Biochemist: The target is a YlbF family regulator from Bacillota, possibly one domain of it: MENSYREVLKEVDHLVAIIEQSEEYQTYRSLEDKMFQNKELMRVIREIKKKEQELAKKEQFGTSSEKEKKEFQELIAKLEEFPIYQEYQIRQEELNDQFQTILATLNHYFDNK

The starting design is a 76-residue minibinder: SSSLVEEISAVLRRIFRIIEKSVKNSKGSKREYKTPRELVEEFAKVSGRSPEDVIAVLRDALARLVIKIIVKSRSQ

The two are predicted to dock like this:
């Protein structure tokens, strides 16, 4: 009973290990590491996060302007022009699609059993 | 890849075998549960857990492995 629950948790850990050891996940993590090593890219990301926090606070008080929102979108567009970020997005989408397939398999198991 | 999906599916089937065996042993009967939800709900009961927590462990483990959003993507 308690041992069975711990065994389920151990199999969940095994599930996570399979994912983390996969070539797909390791490629994604390698790209993420390379992005963190790109100083110009990281400068853009930090500026985006700062603007996002400022805009979120101003939206809470209704004081954000269309100019500020446009500047934020221009920073996003600049980020999306980095080739390494473009590749990161592609690999993230591919990995997420595989996980969505796995989630669908799990839901199907619940529906049919 | 299909290999990754196959490996994960095998582990999921193993998890449900463990759950089914645990529920049957706890009840002391040969009762058959018709749905996985009924089975998970009974397993959670005998384990002192909510059904939602048990299901969420499986789903959140899969989802958390992909969630590192450096910049929040556009909605849609």
């Amino acid at each position: 009973m308690e041992n069975s629950y711990r065994e389920v948790l151990k199999e969940v850990d095994h599930l996570v290990a399979i994912i983390e050891q996969s070539e797909e996940y390791q490629t994604y993590r390698s790209l993420e590491d390379k992005m963190f090593q790109n100083k110009e890219l990281m400068r853009v990301i930090r500026e985006i996060k700062k603007k996002e926090q400022e805009l979120a606070k101003k939206e809470q008080f209704g004081t954000s302007s269309e100019k500020e929102k446009k500047e934020f979108q221009e920073l996003i567009a600049k980020l999306e022009e980095f080739p390494i970020y473009q590749e990161y997005q592609i690999r993230q989408e591919e990995l997420n699609d595989q996980f969505q397939t796995i989630l669908a398999t799990l839901n199907h198991y619940f529906d049919n059993k | 890849s299909s290999s990754l999906v196959e490996e994960i599916s095998a582990v999921l089937r193993r998890i449900f075998r463990i759950i089914e065996k645990s529920v049957k042993n706890s009840k002391g009967s040969k009762r058959e549960y018709k749905t996985p939800r009924e089975l998970v709900e009974e397993f959670a009961k005998v384990s002192g857990r909510s059904p939602e927590d048990v299901i969420a462990v499986l789903r959140d483990a899969l989802a958390r492995l992909v969630i590192k959003i450096i910049v929040k993507s556009r909605s849609q």

How does it sit?

Structural biologist: Three binder helices and a tail meet a largely helical target. Binder Ile8 and Leu65 rest on hydrophobic patches including target Ile19, while binder Arg14 pairs with target Glu11. The structures, like every effect on binding described here, come from computation rather than experiment.

Biochemist: Each candidate is built on the best design so far and compared with it. What does p.Ile8Val + p.Leu65Arg + p.Ile70Gln do?

Structural biologist: It comes out ahead in the prediction, and all three changes stay. Binder Arg65 trades target Ile19 and Phe99 for Val16 and a salt bridge to Glu20. Binder Gln70 leaves a hydrophobic patch to hydrogen-bond with target Asn96, while the smaller Val8 keeps target Leu15 and Ile102. The polar pairings may help, but neither is tested alone.

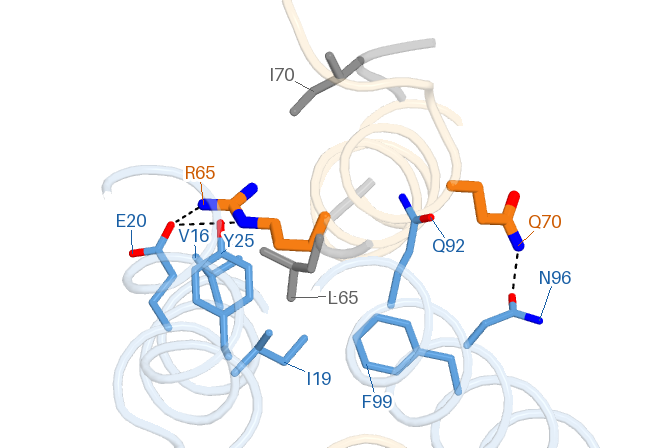
Binder p.Leu65Arg and p.Ile70Gln near target Glu20 and Asn96, with old side chains gray, new ones orange and target residues blue. Dashes in these pictures mark polar contacts in a single prediction; the text follows the consensus of the predictions, so the two can differ.

Biochemist: And p.Leu39Arg + p.Leu62Gly + p.Arg74Ile?

Structural biologist: Predicted binding is reduced. Binder position 39 loses target Phe110, and position 62 loses target Leu15; position 74 has no steady partner either way. Removing two leucines probably costs hydrophobic packing, and glycine may loosen the helix.

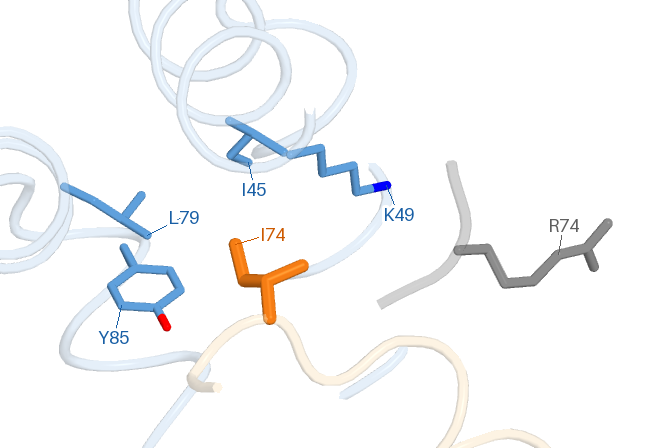
Binder p.Arg74Ile with target Ile45 and Leu79, the old binder overlaid on the new pose.

Biochemist: What about p.Glu7Arg + p.Ile15Asn + p.Leu39Met?

Structural biologist: It falls far behind in the prediction, with no reliable placement to inspect. Binder Ile15 normally lies against target Glu11 and Val12, so a polar replacement is one suspect.

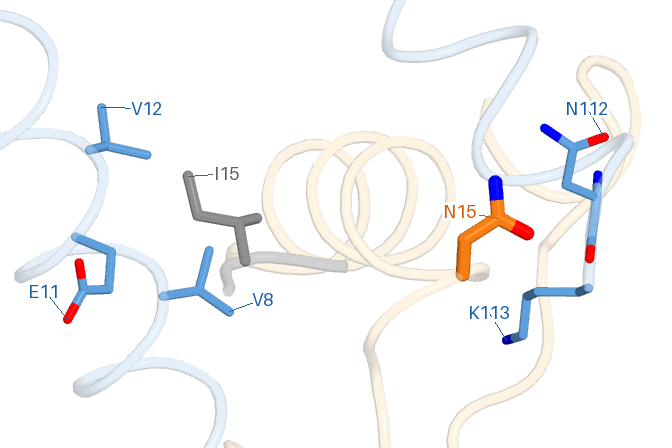
Binder p.Ile15Asn, superimposed on the earlier pose, with target Glu11 and Val12.

Biochemist: How does p.Leu12Ala + p.Arg65Glu + p.Arg74Gln fare?

Structural biologist: It is predicted to destabilize the complex. Binder Glu65 hydrogen-bonds to target Tyr25 but puts a negative charge beside target Glu20, replacing the salt bridge. Binder Ala12 no longer reaches target Leu15. Repulsion and lost packing could both contribute.

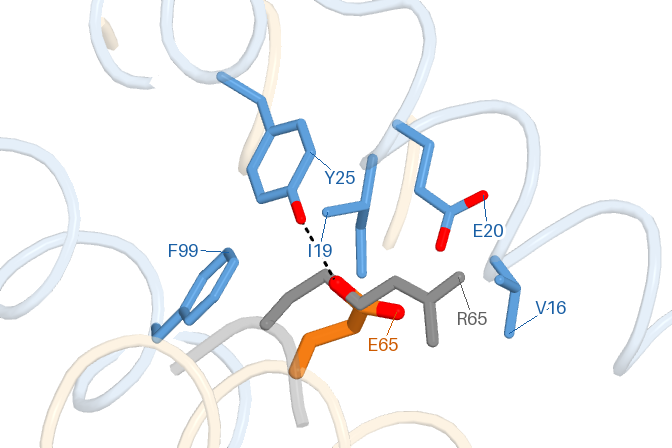
Binder p.Arg65Glu with target Glu20 and Tyr25.

Biochemist: What happens with p.Val11Leu + p.Arg13Gly + p.Arg49Asn?

Structural biologist: Predicted binding is sharply reduced, and the binder's position is uncertain. Leucine might crowd target Glu11 and Leu15, where binder Val11 sits, or glycine might weaken the first helix. Binder Arg49's contact with target Tyr5 is also at stake.

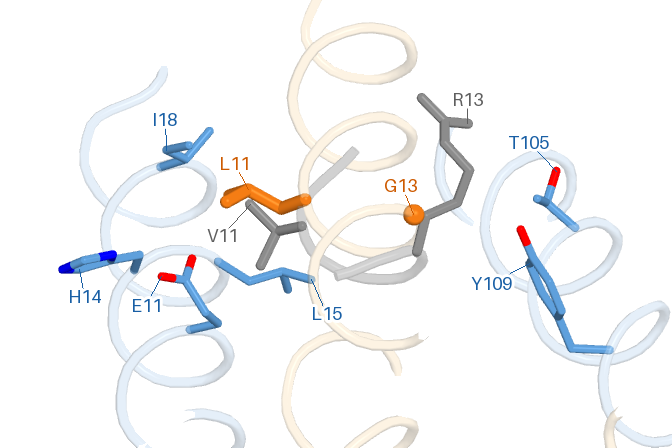
Binder p.Val11Leu and p.Arg13Gly with target Glu11, Leu15 and Tyr109.

Biochemist: And p.Ile67Pro?

Structural biologist: This is predicted to stabilize the complex, and it is carried forward. Binder Ile67 has no lasting contact, whereas proline nestles against target Tyr28 and Gln92. The pose shifts, and the neighboring backbone hydrogen-bonds to target Glu32. The rigid ring may hold the tail in a favorable shape.

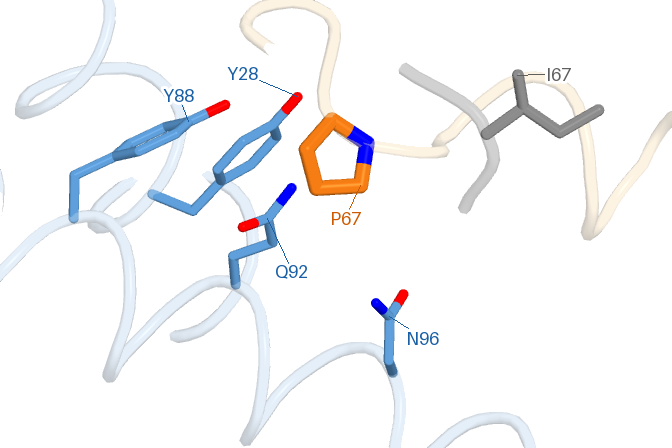
Binder p.Ile67Pro with target Tyr28 and Gln92, the old binder overlaid on the new pose.

Biochemist: What does p.Thr35Ser do?

Structural biologist: Predicted binding is essentially unchanged, so threonine stays. Binder Thr35 only grazes target Phe110, and losing that touch seems to cost little.

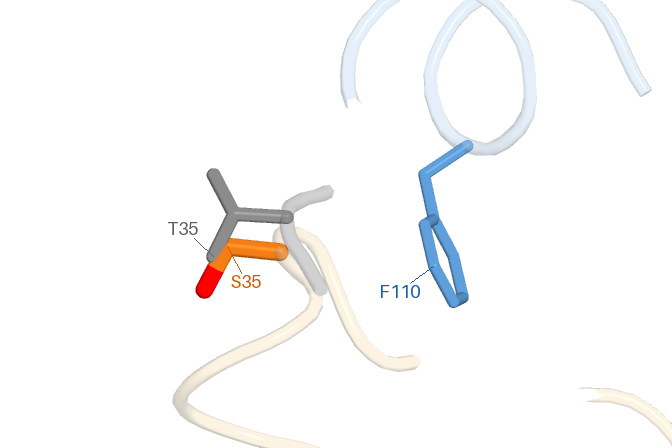
Binder p.Thr35Ser with target Phe110.

Biochemist: How about p.Leu4Arg + p.Val54Phe + p.Gln70Leu?

Structural biologist: It is predicted to impair binding. Binder Phe54 gains target Tyr5 and Val8, and binder Leu70 gains target Phe36 and Tyr88. However, binder position 4 loses target Ile19 and Glu24, and other first-helix contacts disappear, perhaps outweighing the gains.

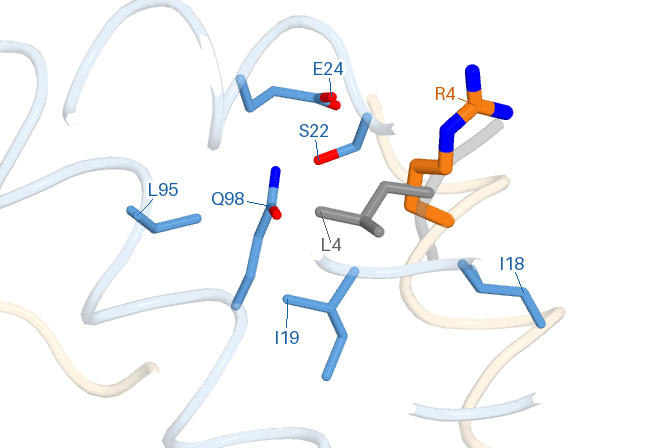
Binder p.Leu4Arg with target Ile19, Ser22 and Glu24.

Biochemist: And p.Val11Ala + p.Leu58Ile + p.Leu62Ile?

Structural biologist: Predicted binding is improved, making this the best design so far. Binder Ile62 settles against target Leu15, Phe99, Ile102 and Leu103, where leucine made only glancing contacts. Binder Ile58 reaches target Leu106, and Ala11 keeps target Leu15. Isoleucine's branching may fit this hydrophobic surface better, though the credit belongs to the set.

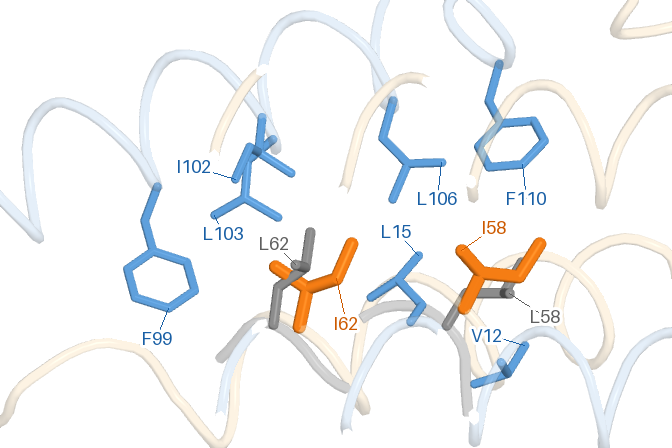
Binder p.Leu62Ile and p.Leu58Ile with target Leu15, Phe99 and Leu106.

Biochemist: What of p.Pro36Ala + p.Ile55Lys + p.Val66Ser?

Structural biologist: It comes out level in the prediction and is not kept. The new side chains retain their respective target partners, Tyr109, Phe110 and Phe99, suggesting tolerant positions.

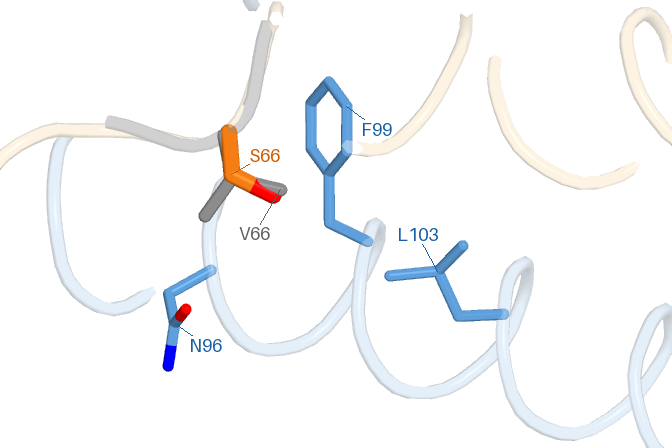
Binder p.Val66Ser with target Phe99.

Biochemist: Then p.Val57Thr + p.Arg65Pro + p.Ser73Asp?

Structural biologist: This candidate comes out behind in the prediction. Binder Pro65 keeps target Ile19 and Tyr25 but gives up Val16, Phe99 and the Glu20 salt bridge. Binder Thr57 loosens its hold on target Leu9, and Asp73 finds no partner. The first two losses seem the likelier causes.

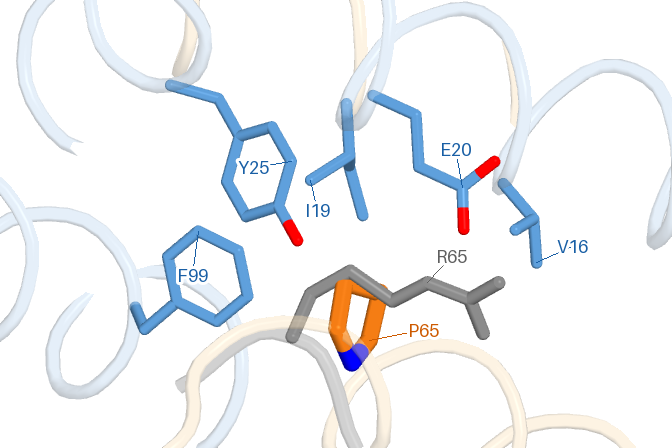
Binder p.Arg65Pro with target Ile19, Glu20 and Tyr25.

Biochemist: What about p.Glu7Arg + p.Ile19Met + p.Val66Ser?

Structural biologist: Predicted binding holds steady, so none is adopted. Binder Arg7 gains a salt bridge to target Glu24, Ser66 eases off target Phe99, and Met19 remains marginal. Since Arg7 is tolerated here, the earlier large drop more likely involves Asn15 or Met39.

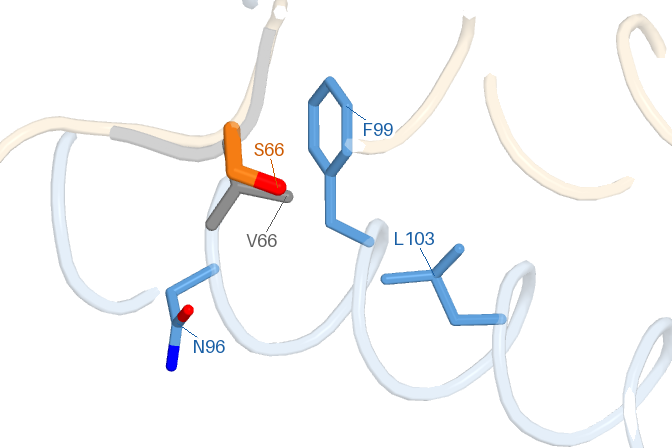
Binder p.Val66Ser with target Asn96, Phe99 and Leu103.

Biochemist: And p.Pro36Ala + p.Arg49Val + p.Arg59Thr?

Structural biologist: It ties in the prediction and is set aside. Binder position 49 loses its salt bridge to target Glu2, and position 59 its hydrogen bond to target Asn107, while Ala36 adds target Phe110. Neither polar link looks essential.

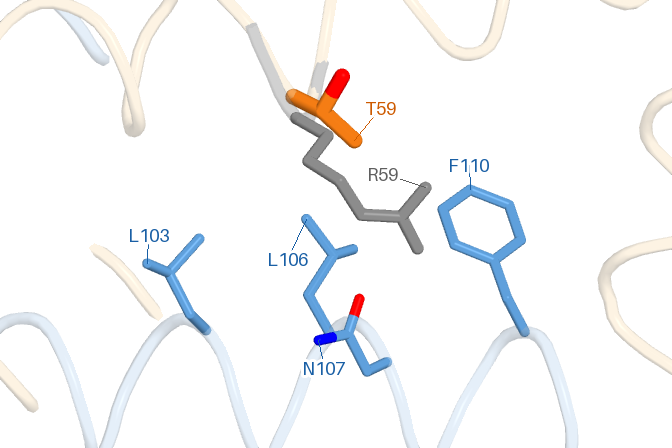
Binder p.Arg59Thr with target Leu106, Asn107 and Phe110.

Biochemist: How does p.Arg49Val + p.Ile62Leu + p.Val66Ser compare?

Structural biologist: Predicted binding is about the same, and nothing is retained. Binder Leu62 keeps target Ile102 and Leu103 but drops Leu15 and Phe99. Binder Val49 and Ser66 still touch target Tyr5 and Phe99. This argues against crediting Ile62 alone for the earlier gain.

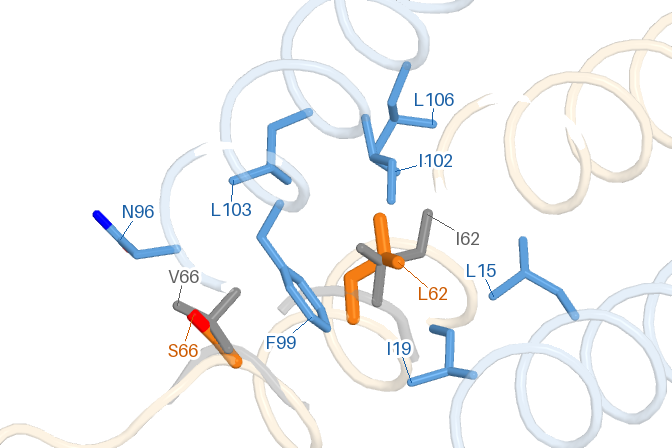
Binder p.Ile62Leu and p.Val66Ser with target Phe99, Ile102 and Leu103.

Biochemist: What does p.Ile15Leu + p.Val57Met + p.Pro67Lys do?

Structural biologist: It is predicted to destabilize the complex. Binder Leu15 and Met57 broaden their contacts, but Lys67 abandons proline's site among target Tyr28, Gln92, Leu95, Asn96 and Phe99. That is the likeliest cause, given proline's benefit on its own.

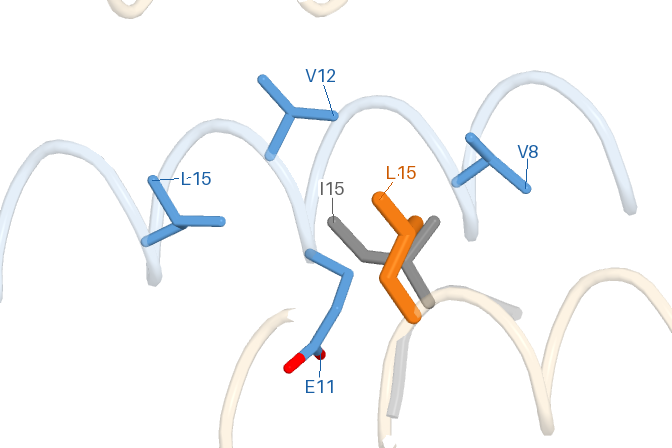
Binder p.Ile15Leu with target Val8, Glu11 and Val12.

Biochemist: And p.Leu4Phe + p.Glu7Asp + p.Arg74Glu?

Structural biologist: Predicted binding is effectively unchanged, so these are left out. Binder Phe4 spreads onto target Leu95, Phe99 and Ile102, while Asp7 and Glu74 only brush the target. The contacts don't explain why the extra packing brings no gain.

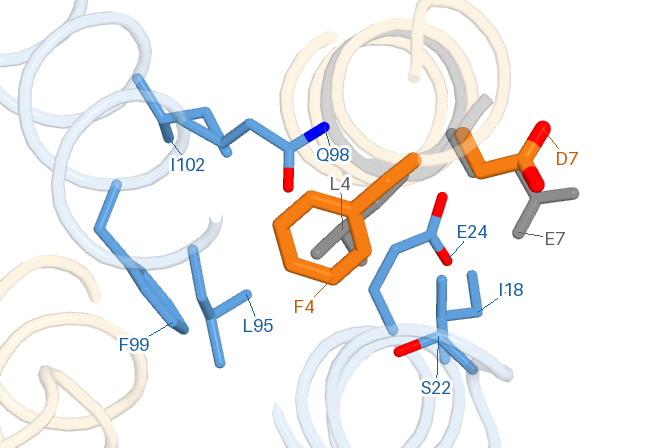
Binder p.Leu4Phe and p.Glu7Asp with target Ile18, Phe99 and Ile102.

Biochemist: What about p.Pro36Asn + p.Arg49Glu + p.Arg65Asn?

Structural biologist: It draws level in the prediction and is not adopted. Binder Asn65 hydrogen-bonds to target Glu20 and Tyr25, perhaps standing in for the salt bridge. Binder Asn36 bonds to the target backbone at Tyr109 and Asn112, while Glu49 loses target Glu2 but keeps Tyr5.

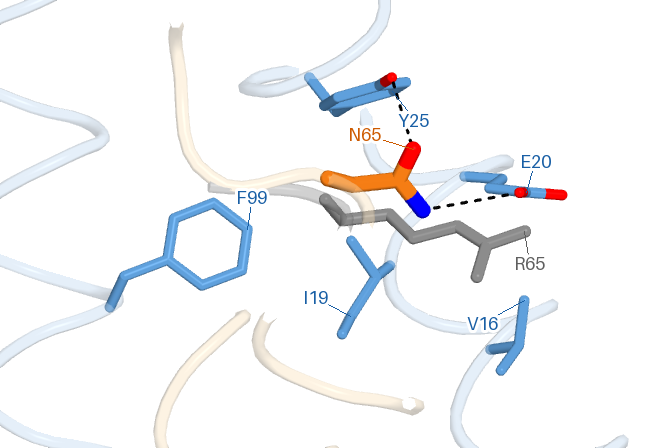
Binder p.Arg65Asn with target Glu20 and Tyr25.

Biochemist: And p.Ser47Glu?

Structural biologist: Predicted binding is much the same, so serine stays. Binder Glu47 leans on target Tyr5, while binder Arg49 loses its salt bridge to target Glu2, apparently an even trade.

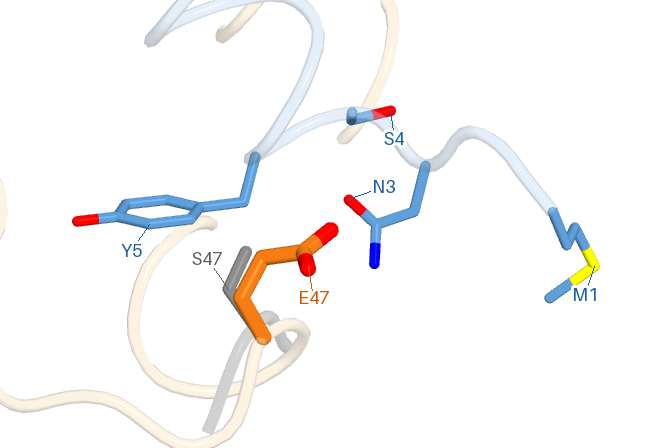
Binder p.Ser47Glu with target Met1 and Tyr5.

Biochemist: Which design is best overall?

Structural biologist: The one carrying p.Ile8Val + p.Val11Ala + p.Leu58Ile + p.Leu62Ile + p.Leu65Arg + p.Ile67Pro + p.Ile70Gln. It comes out far ahead of the start in the prediction, with a confidently modelled interface. Its sequence is: SSSLVEEVSAALRRIFRIIEKSVKNSKGSKREYKTPRELVEEFAKVSGRSPEDVIAVIRDAIARRVPKIQVKSRSQ

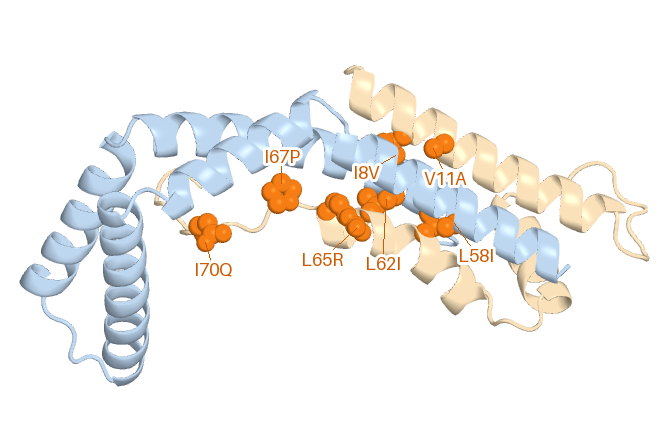
The whole final complex, target pale blue and binder pale orange, with side chains that differ from the start as orange spheres.

Biochemist: So what does this target want from a binder?

Structural biologist: The predictions favor hydrophobic side chains at binder positions 4, 8, 12, 15, 58 and 62, covering target Val12, Leu15, Ile19, Phe99, Ile102 and Leu106, with a small residue at binder position 11. They favor arginine at binder position 65, or a hydrogen-bonding asparagine, facing target Glu20. Proline at binder position 67, against target Tyr28 and Gln92, is the one gain traced to a single change. Binder positions 35, 36, 47, 49 and 66 look tolerant.

Though the evidence comes from combined changes, the predictions discourage a negative charge beside target Glu20, glycine within the binder's helices, polar replacements at binder positions 4 and 15, and giving up Pro67.